The target is an ArnR1-like winged helix-turn-helix domain-containing protein from unclassified Candidatus Bathyarchaeota.

Target (residues carry no prefix): MRPRRRSRLEILYLILKSCEKGASKTQITYDARINFRISMQYLNLLEERNLVQTQQVGDRSIYKLTEKGSLLLHHLEEAVKLLQADGIPLPGGASTEG

Starting antibody Fv (heavy chain H:, light chain L:, each numbered sequentially): VH: EVQLVQSGAEVKKPGASVKVSCKASGYTFISALDHWVRQAPGQGLEWIGGIYPHHGEPIYRRKFQGRVTMTADTSTSTVYMELSSLRSEDTAVYYCARSRNGAIAYWGQGTLVTVSS VL: DVQVTQSPSSLSASVGDRVTITCRSSQSLEDFFLENALSWYLHKPGKAPQLLIYEASNRASGVPDRFSGSGSGTDFTLTISSLQPEDFATYYCMQPYEDVDTFGQGTKVEIK

Here is the predicted structure of the unmutated complex.
């Protein structure tokens, strides 16, 4: 039996959340529970759109939110709050809880 | 502007290996994928695989797994594709390329590899 | 794996003709994060391929406005509104999903 397919917004939210304090590609992959290649597709889009930026720390690239990326994350979190009474699921397990 | 410049044409015998280089200029993104695509005479474009050069992570089309190795040298902004156990049907023009917006936006000039007995 | 199939495999046309090429995906490209990331390329012998259209309908930089892309889901179309002499070439669609970039078989546009 296949696991429930997660929405694109759920995955996006988890990636943005992982990048909030800075994260390696490995941490992002782990936090969003996706494979590496899917992580890279998301990160490439986010980087191209200036929603995340990278910083080299030793041999590792650390992905962090830009100001624009932080704004996107904020709007996603606010949308969850507005939809809580409707029970509409959002990315990252953003549900009617809270 | 991203530019990709490839190594020169190669003539090989069946069973040999070939290694094609691709030097990039103009920076792109850390998470970008560099591709290798070939076109045999009379055939369409065929994706071989790619590499995320800053992470050193290759992906290969299943058809080529076991015969292809892709590597990157970030200090020289160069990626490499090595194809082993060459056959006559591997005769093709090999392109390196770089993605943007989910598409293959930047292409090298191509490298002709001829495999003949 | 997501497969793409082009039609026709070849066509003959005259300068000034409207040309339409289709690309059909084996599954909906709206099912992925990068929705409808189908791209179109022009390829002439002896030259590198050239990106024409990305994300189904966006023209790449420097591409003339006679080229347009449309479609979503499984069915995508490249249209050349008025064929020019430099447009005689082979055209490819491509999808970048599920760890494999897959090109269509190509459509050769020939002078009539």

All structures and binding changes here come from computational prediction, and none has been measured at the bench.

The first mutant has leucine in place of H:Glu57, which rests on Phe36, and lysine in place of H:Arg100, which grazes Glu48. It is predicted to bind more weakly, so the starting design remains the current lead. The modelled pose is too uncertain to explain why.

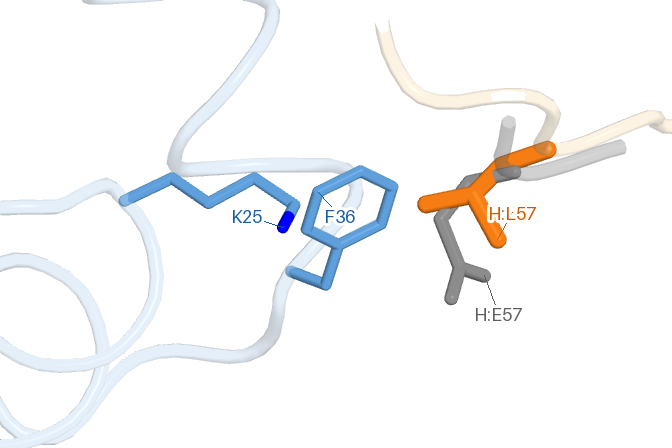
Leucine in place of H:Glu57 near Lys25 and Phe36, with the old side chain gray, the new one orange and target residues blue. Only one of the repeated predictions is pictured each time, with dashes for its possible hydrogen bonds; the text goes by what most predictions agree on, which may be fewer bonds.

In CDR-L1, proline goes in place of L:Phe32, which skims Arg8, and leucine in place of L:Phe33, which lies against Arg8, Leu12, Tyr42 and Leu45. Predicted affinity rises sharply, and this becomes the current lead. L:Pro32 fits against Ser7, Arg8 and Ile11, and L:Leu33 against Arg8, Gln41 and Tyr42. L:Asp31 gains a hydrogen bond to Tyr42, although L:Glu35 loses its salt bridge to Arg8. A stiffer, less bulky loop probably seats better on these helices, but the credit belongs to the pair.

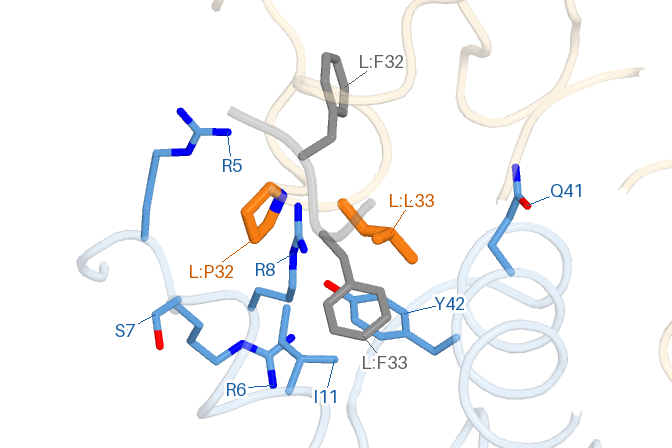
Proline and leucine in place of L:Phe32 and L:Phe33, with Ser7, Arg8, Ile11, Gln41 and Tyr42.

Next comes glycine in place of L:Tyr97, a CDR-L3 residue that only brushes Arg37. Computed binding goes up, and the swap is kept. Glycine itself makes little contact, but its neighbours gain backbone hydrogen bonds, L:Glu98 to Asn35 and L:Asp99 to Arg37. Removing the ring may give the loop room and flexibility to settle.

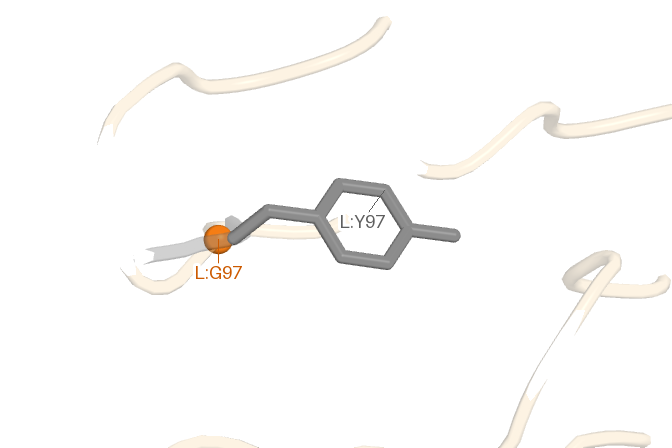
Glycine in place of L:Tyr97, with no target residue near enough to draw.

With glutamate in place of L:Asp99, which has that backbone bond to Arg37, predicted affinity holds steady. The bond persists, presumably indifferent to side-chain length, and the current lead keeps aspartate.

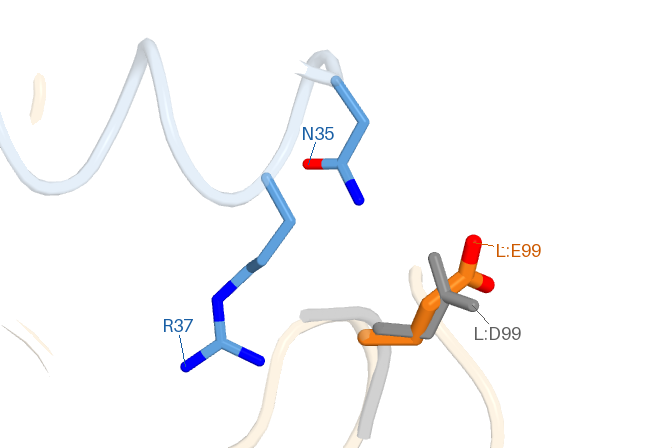
Glutamate in place of L:Asp99, beside Asn35 and Arg37.

Another mutant combines glutamine in place of L:Asp99 with asparagine in place of H:Phe29, whose ring lies across Glu47 and Glu48 from CDR-H1. Computed binding goes down, and both are dropped. L:Gln99 retains the backbone bond, while H:Asn29 touches Glu47 and hydrogen-bonds to Glu48. Nearby, H:Ser31 trades its bonding to Asn44 for Tyr63. Lost aromatic packing may contribute, though neither swap is tested alone.

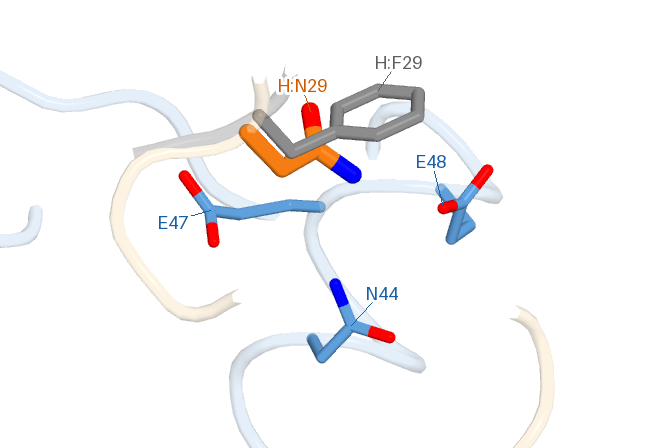
Asparagine in place of H:Phe29, with Asn44, Glu47 and Glu48.

Serine in place of the same H:Phe29 is then paired with tyrosine in place of H:His55, a CDR-H2 residue that contacts Lys25 and Met40 and hydrogen-bonds to Tyr63. The pair is predicted to be tolerated, without displacing the current lead. H:Ser29 hydrogen-bonds to Asn44 and Glu47, and H:Tyr55 keeps most of the histidine's contacts. Both swaps could be neutral, or their effects could cancel.

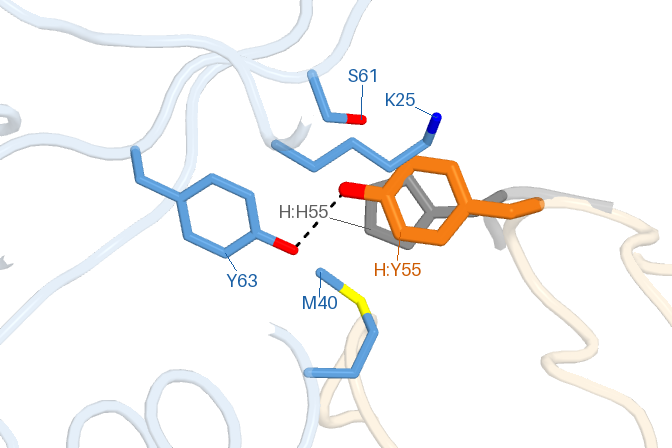
Tyrosine in place of H:His55, among Lys25, Met40, Ser61 and Tyr63.

Arginine now goes in place of both H:Phe29, over Glu47 and Glu48, and H:Ser99, which lightly touches Asn44 and Glu48 from CDR-H3. Predicted affinity falls steeply, and the mutant is set aside. Neither arginine forms a salt bridge with this acidic patch, and H:Ile30 loses its backbone bond to Glu47 and its contact with Thr54. The long side chains may push CDR-H1 out of position.

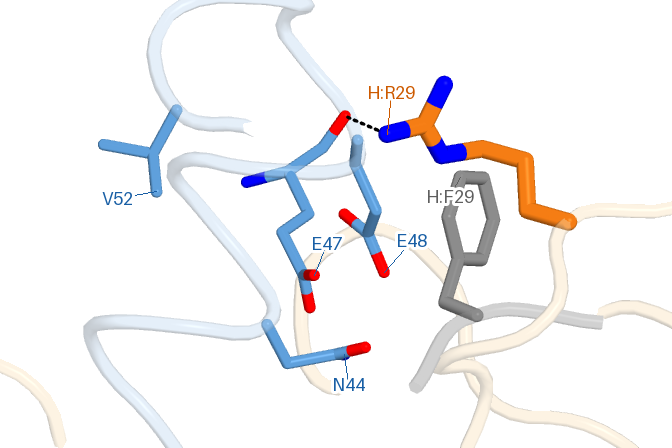
Arginine in place of H:Phe29, near Asn44, Glu47, Glu48 and Val52.

The next mutant has glycine in place of H:Arg100, which leans on Glu48 in the current lead, and valine in place of L:Pro32, which meets Ser7, Arg8 and Ile11. It is predicted to bind much more weakly and is discarded. Both new residues make only glancing contact, and the hydrogen bonds from L:Glu30 to Arg5 and L:Asp31 to Tyr42 disappear. Proline may have been shaping CDR-L1, though losing the arginine could also matter.

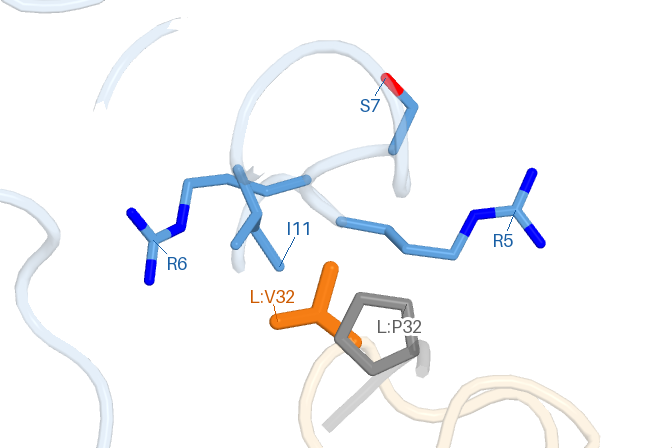
Valine in place of L:Pro32 near Arg5, Arg6, Ser7 and Ile11, with the old binder overlaid on the new pose.

Tyrosine in place of H:His55, by Lys25, Met40 and Tyr63, returns alongside leucine in place of H:Gly102, a CDR-H3 residue with no consistent target contact. Computed binding goes up, and both swaps join the current lead. H:Leu102 reaches Gln41 and Leu45, and L:Leu33 now meets Leu45 too. H:Tyr55 preserves the bond to Tyr63, which H:Ile30 and H:Ser31 also engage. Covering the hydrophobic Leu45 is a plausible source of the gain, but the tyrosine may share in it.

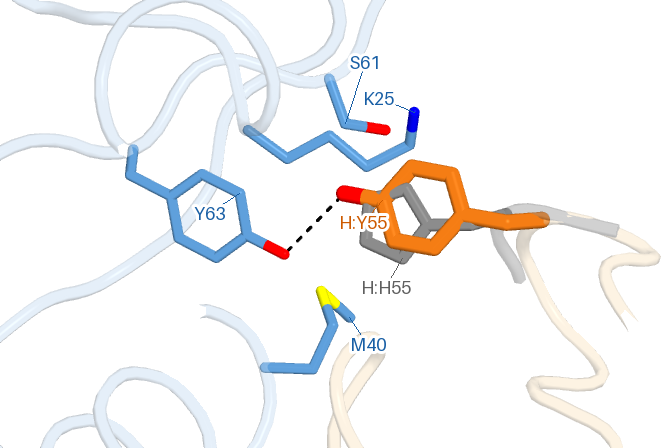
Tyrosine in place of H:His55, shown with Lys25, Met40, Ser61 and Tyr63.

Glycine in place of H:Leu33 removes a CDR-H1 side chain that just reaches Arg37. The swap is predicted to be severely damaging, so leucine stays. Glycine has no stable contact, and the hydrogen bonds from H:Ile30 to Glu47 and H:Tyr52 to Arg37 are lost. The leucine probably braces the surrounding loops.

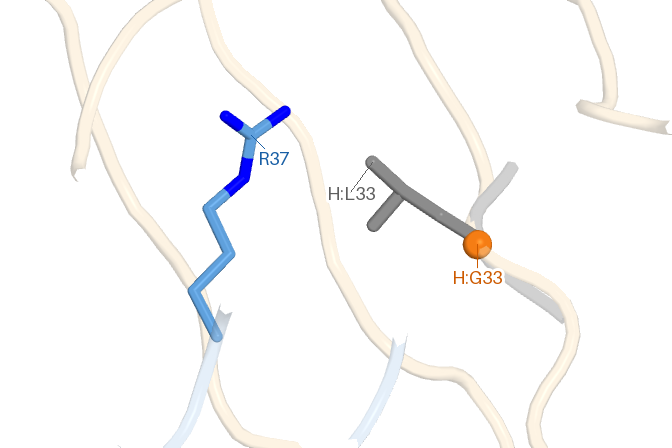
Glycine in place of H:Leu33, near Arg37.

Tyrosine in place of H:Phe29 adds a hydroxyl to the ring over Glu47 and Glu48. Computed binding is essentially unchanged, and phenylalanine is retained. Tyrosine covers the same glutamates, suggesting that the ring does the work in both.

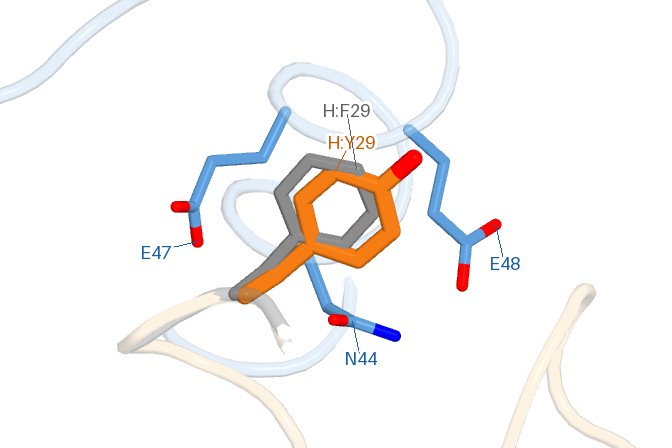
Tyrosine in place of H:Phe29, beside Asn44, Glu47 and Glu48.

Histidine in place of H:Ser31 comes with tyrosine in place of H:Asn101. The serine sits against Leu43 and Asn44 and bonds to Glu47 and Tyr63; the asparagine hydrogen-bonds to Arg49 and has a backbone bond to Glu48. Predicted affinity falls a long way, and neither is kept. H:His31 touches more of the target, but H:Tyr101 loses the asparagine's bonds, and H:Leu102 and L:Leu33 leave Leu45. The added bulk may wedge the surfaces apart.

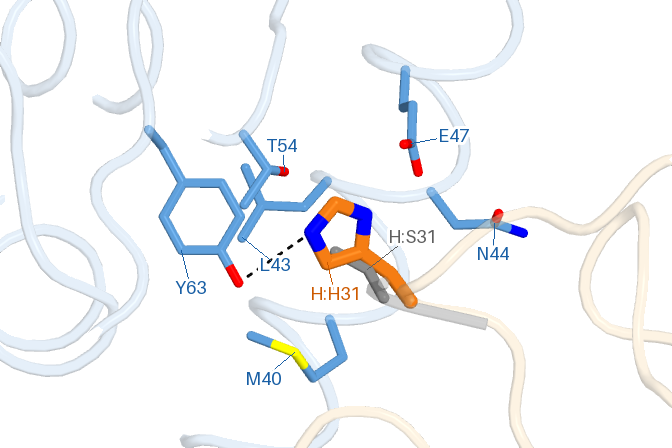
Histidine in place of H:Ser31, among Met40, Leu43, Asn44, Glu47 and Tyr63.

Tyrosine in place of H:Asn101 is also tried with aspartate in place of H:Tyr55, the partner of Lys25, Met40 and Tyr63. This mutant is predicted to bind more weakly, and the current lead stands. H:Asp55 forms a salt bridge with Lys25 but gives up Met40 and Tyr63. H:Tyr101 contacts Leu45 and keeps the Glu48 backbone bond, yet again misses Arg49. The new contacts apparently do not repay these losses.

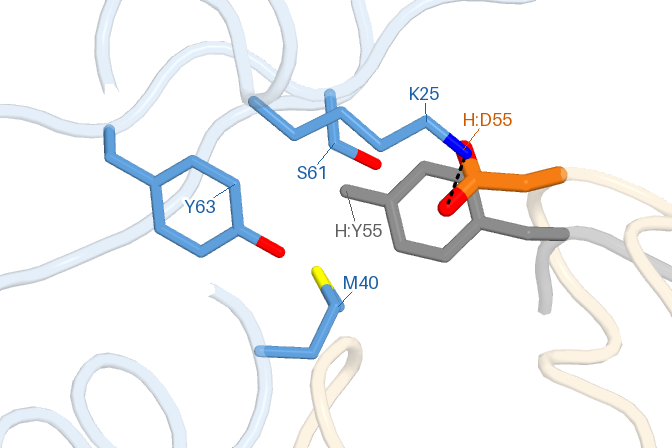
Aspartate in place of H:Tyr55, with Lys25, Met40, Ser61 and Tyr63.

In CDR-L3, glutamine goes in place of L:Asp101, which forms a salt bridge with Arg37. Computed binding goes down, so aspartate remains. Glutamine finds no lasting partner, and H:Tyr52 also loses its bond to Arg37. The negative charge likely holds that arginine where both chains can use it.

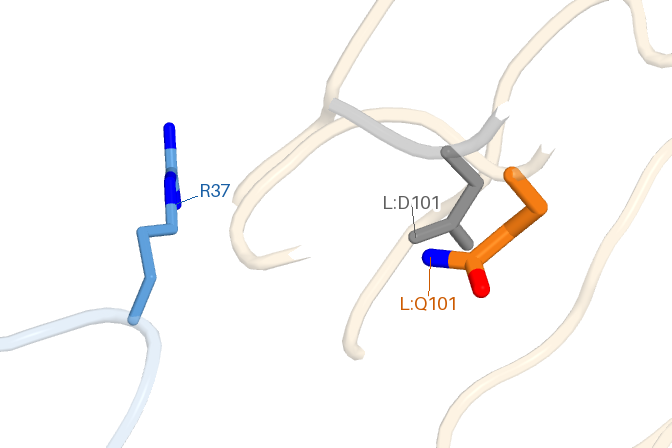
Glutamine in place of L:Asp101, near Arg37.

Tryptophan in place of L:Glu30 alters a CDR-L1 residue with a backbone bond to Arg5. Predicted affinity stays level, and the swap is not carried forward. The bond survives and the indole adds contacts with Arg2 and Pro3, perhaps worth little because the target's terminus is mobile.

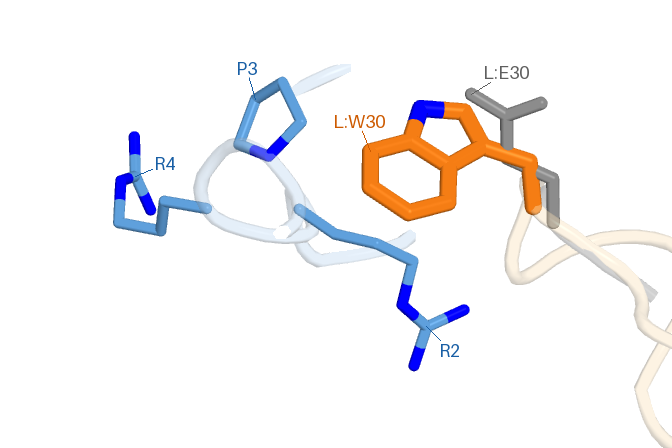
Tryptophan in place of L:Glu30, beside Arg2, Pro3 and Arg4.

Serine in place of L:Leu29 is combined with leucine in place of L:Asp99, positions with backbone bonds to Arg5 and Arg37 respectively. The pair is predicted to be tolerated, leaving the current lead unchanged. Both bonds remain, as one might expect of main-chain interactions.

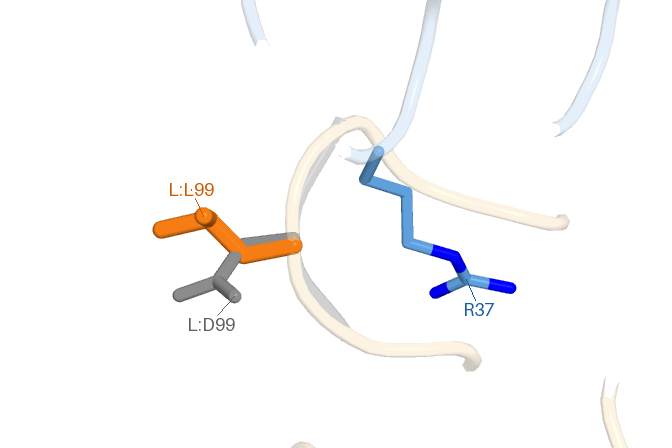
Leucine in place of L:Asp99, next to Arg37.

The best design overall carries L:Pro32, L:Leu33, L:Gly97, H:Tyr55 and H:Leu102, and is predicted to bind far more tightly than the start, with a confidently modelled interface.

Its sequence: VH: EVQLVQSGAEVKKPGASVKVSCKASGYTFISALDHWVRQAPGQGLEWIGGIYPHYGEPIYRRKFQGRVTMTADTSTSTVYMELSSLRSEDTAVYYCARSRNLAIAYWGQGTLVTVSS VL: DVQVTQSPSSLSASVGDRVTITCRSSQSLEDPLLENALSWYLHKPGKAPQLLIYEASNRASGVPDRFSGSGSGTDFTLTISSLQPEDFATYYCMQPGEDVDTFGQGTKVEIK

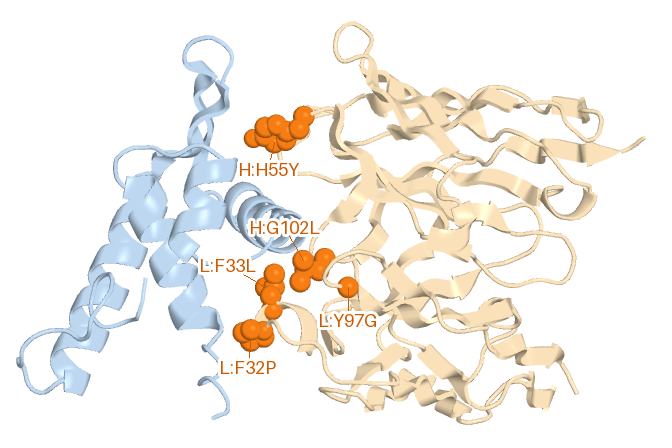
The whole final complex, with the target pale blue, the binder pale orange and side chains that differ from the start as orange spheres.

For this target, the predictions favor compact, nonpolar side chains against the helices: L:Pro32 by Arg8 and Ile11, and L:Leu33 and H:Leu102 around Gln41 and Leu45. Along Glu47, Glu48 and Arg49, they favor an aromatic ring such as H:Phe29, the backbone bond of H:Ile30, and small polar residues like H:Ser31 and H:Asn101. The rings of H:Tyr52 and H:Tyr55 suit the patch around Met40. At Arg37, they favor the charge of L:Asp101, with the flexible L:Gly97 and the apparently supporting H:Leu33 nearby.

L:Leu29, L:Glu30 and L:Asp99 make backbone bonds and can accept quite different side chains. The predictions argue against neutralizing L:Asp101 or stripping H:Leu33 of its side chain. On the evidence of paired swaps, they also discourage crowding CDR-H1 and CDR-H3 with larger residues near Glu47 and Glu48, or giving up L:Pro32 and H:Arg100 together.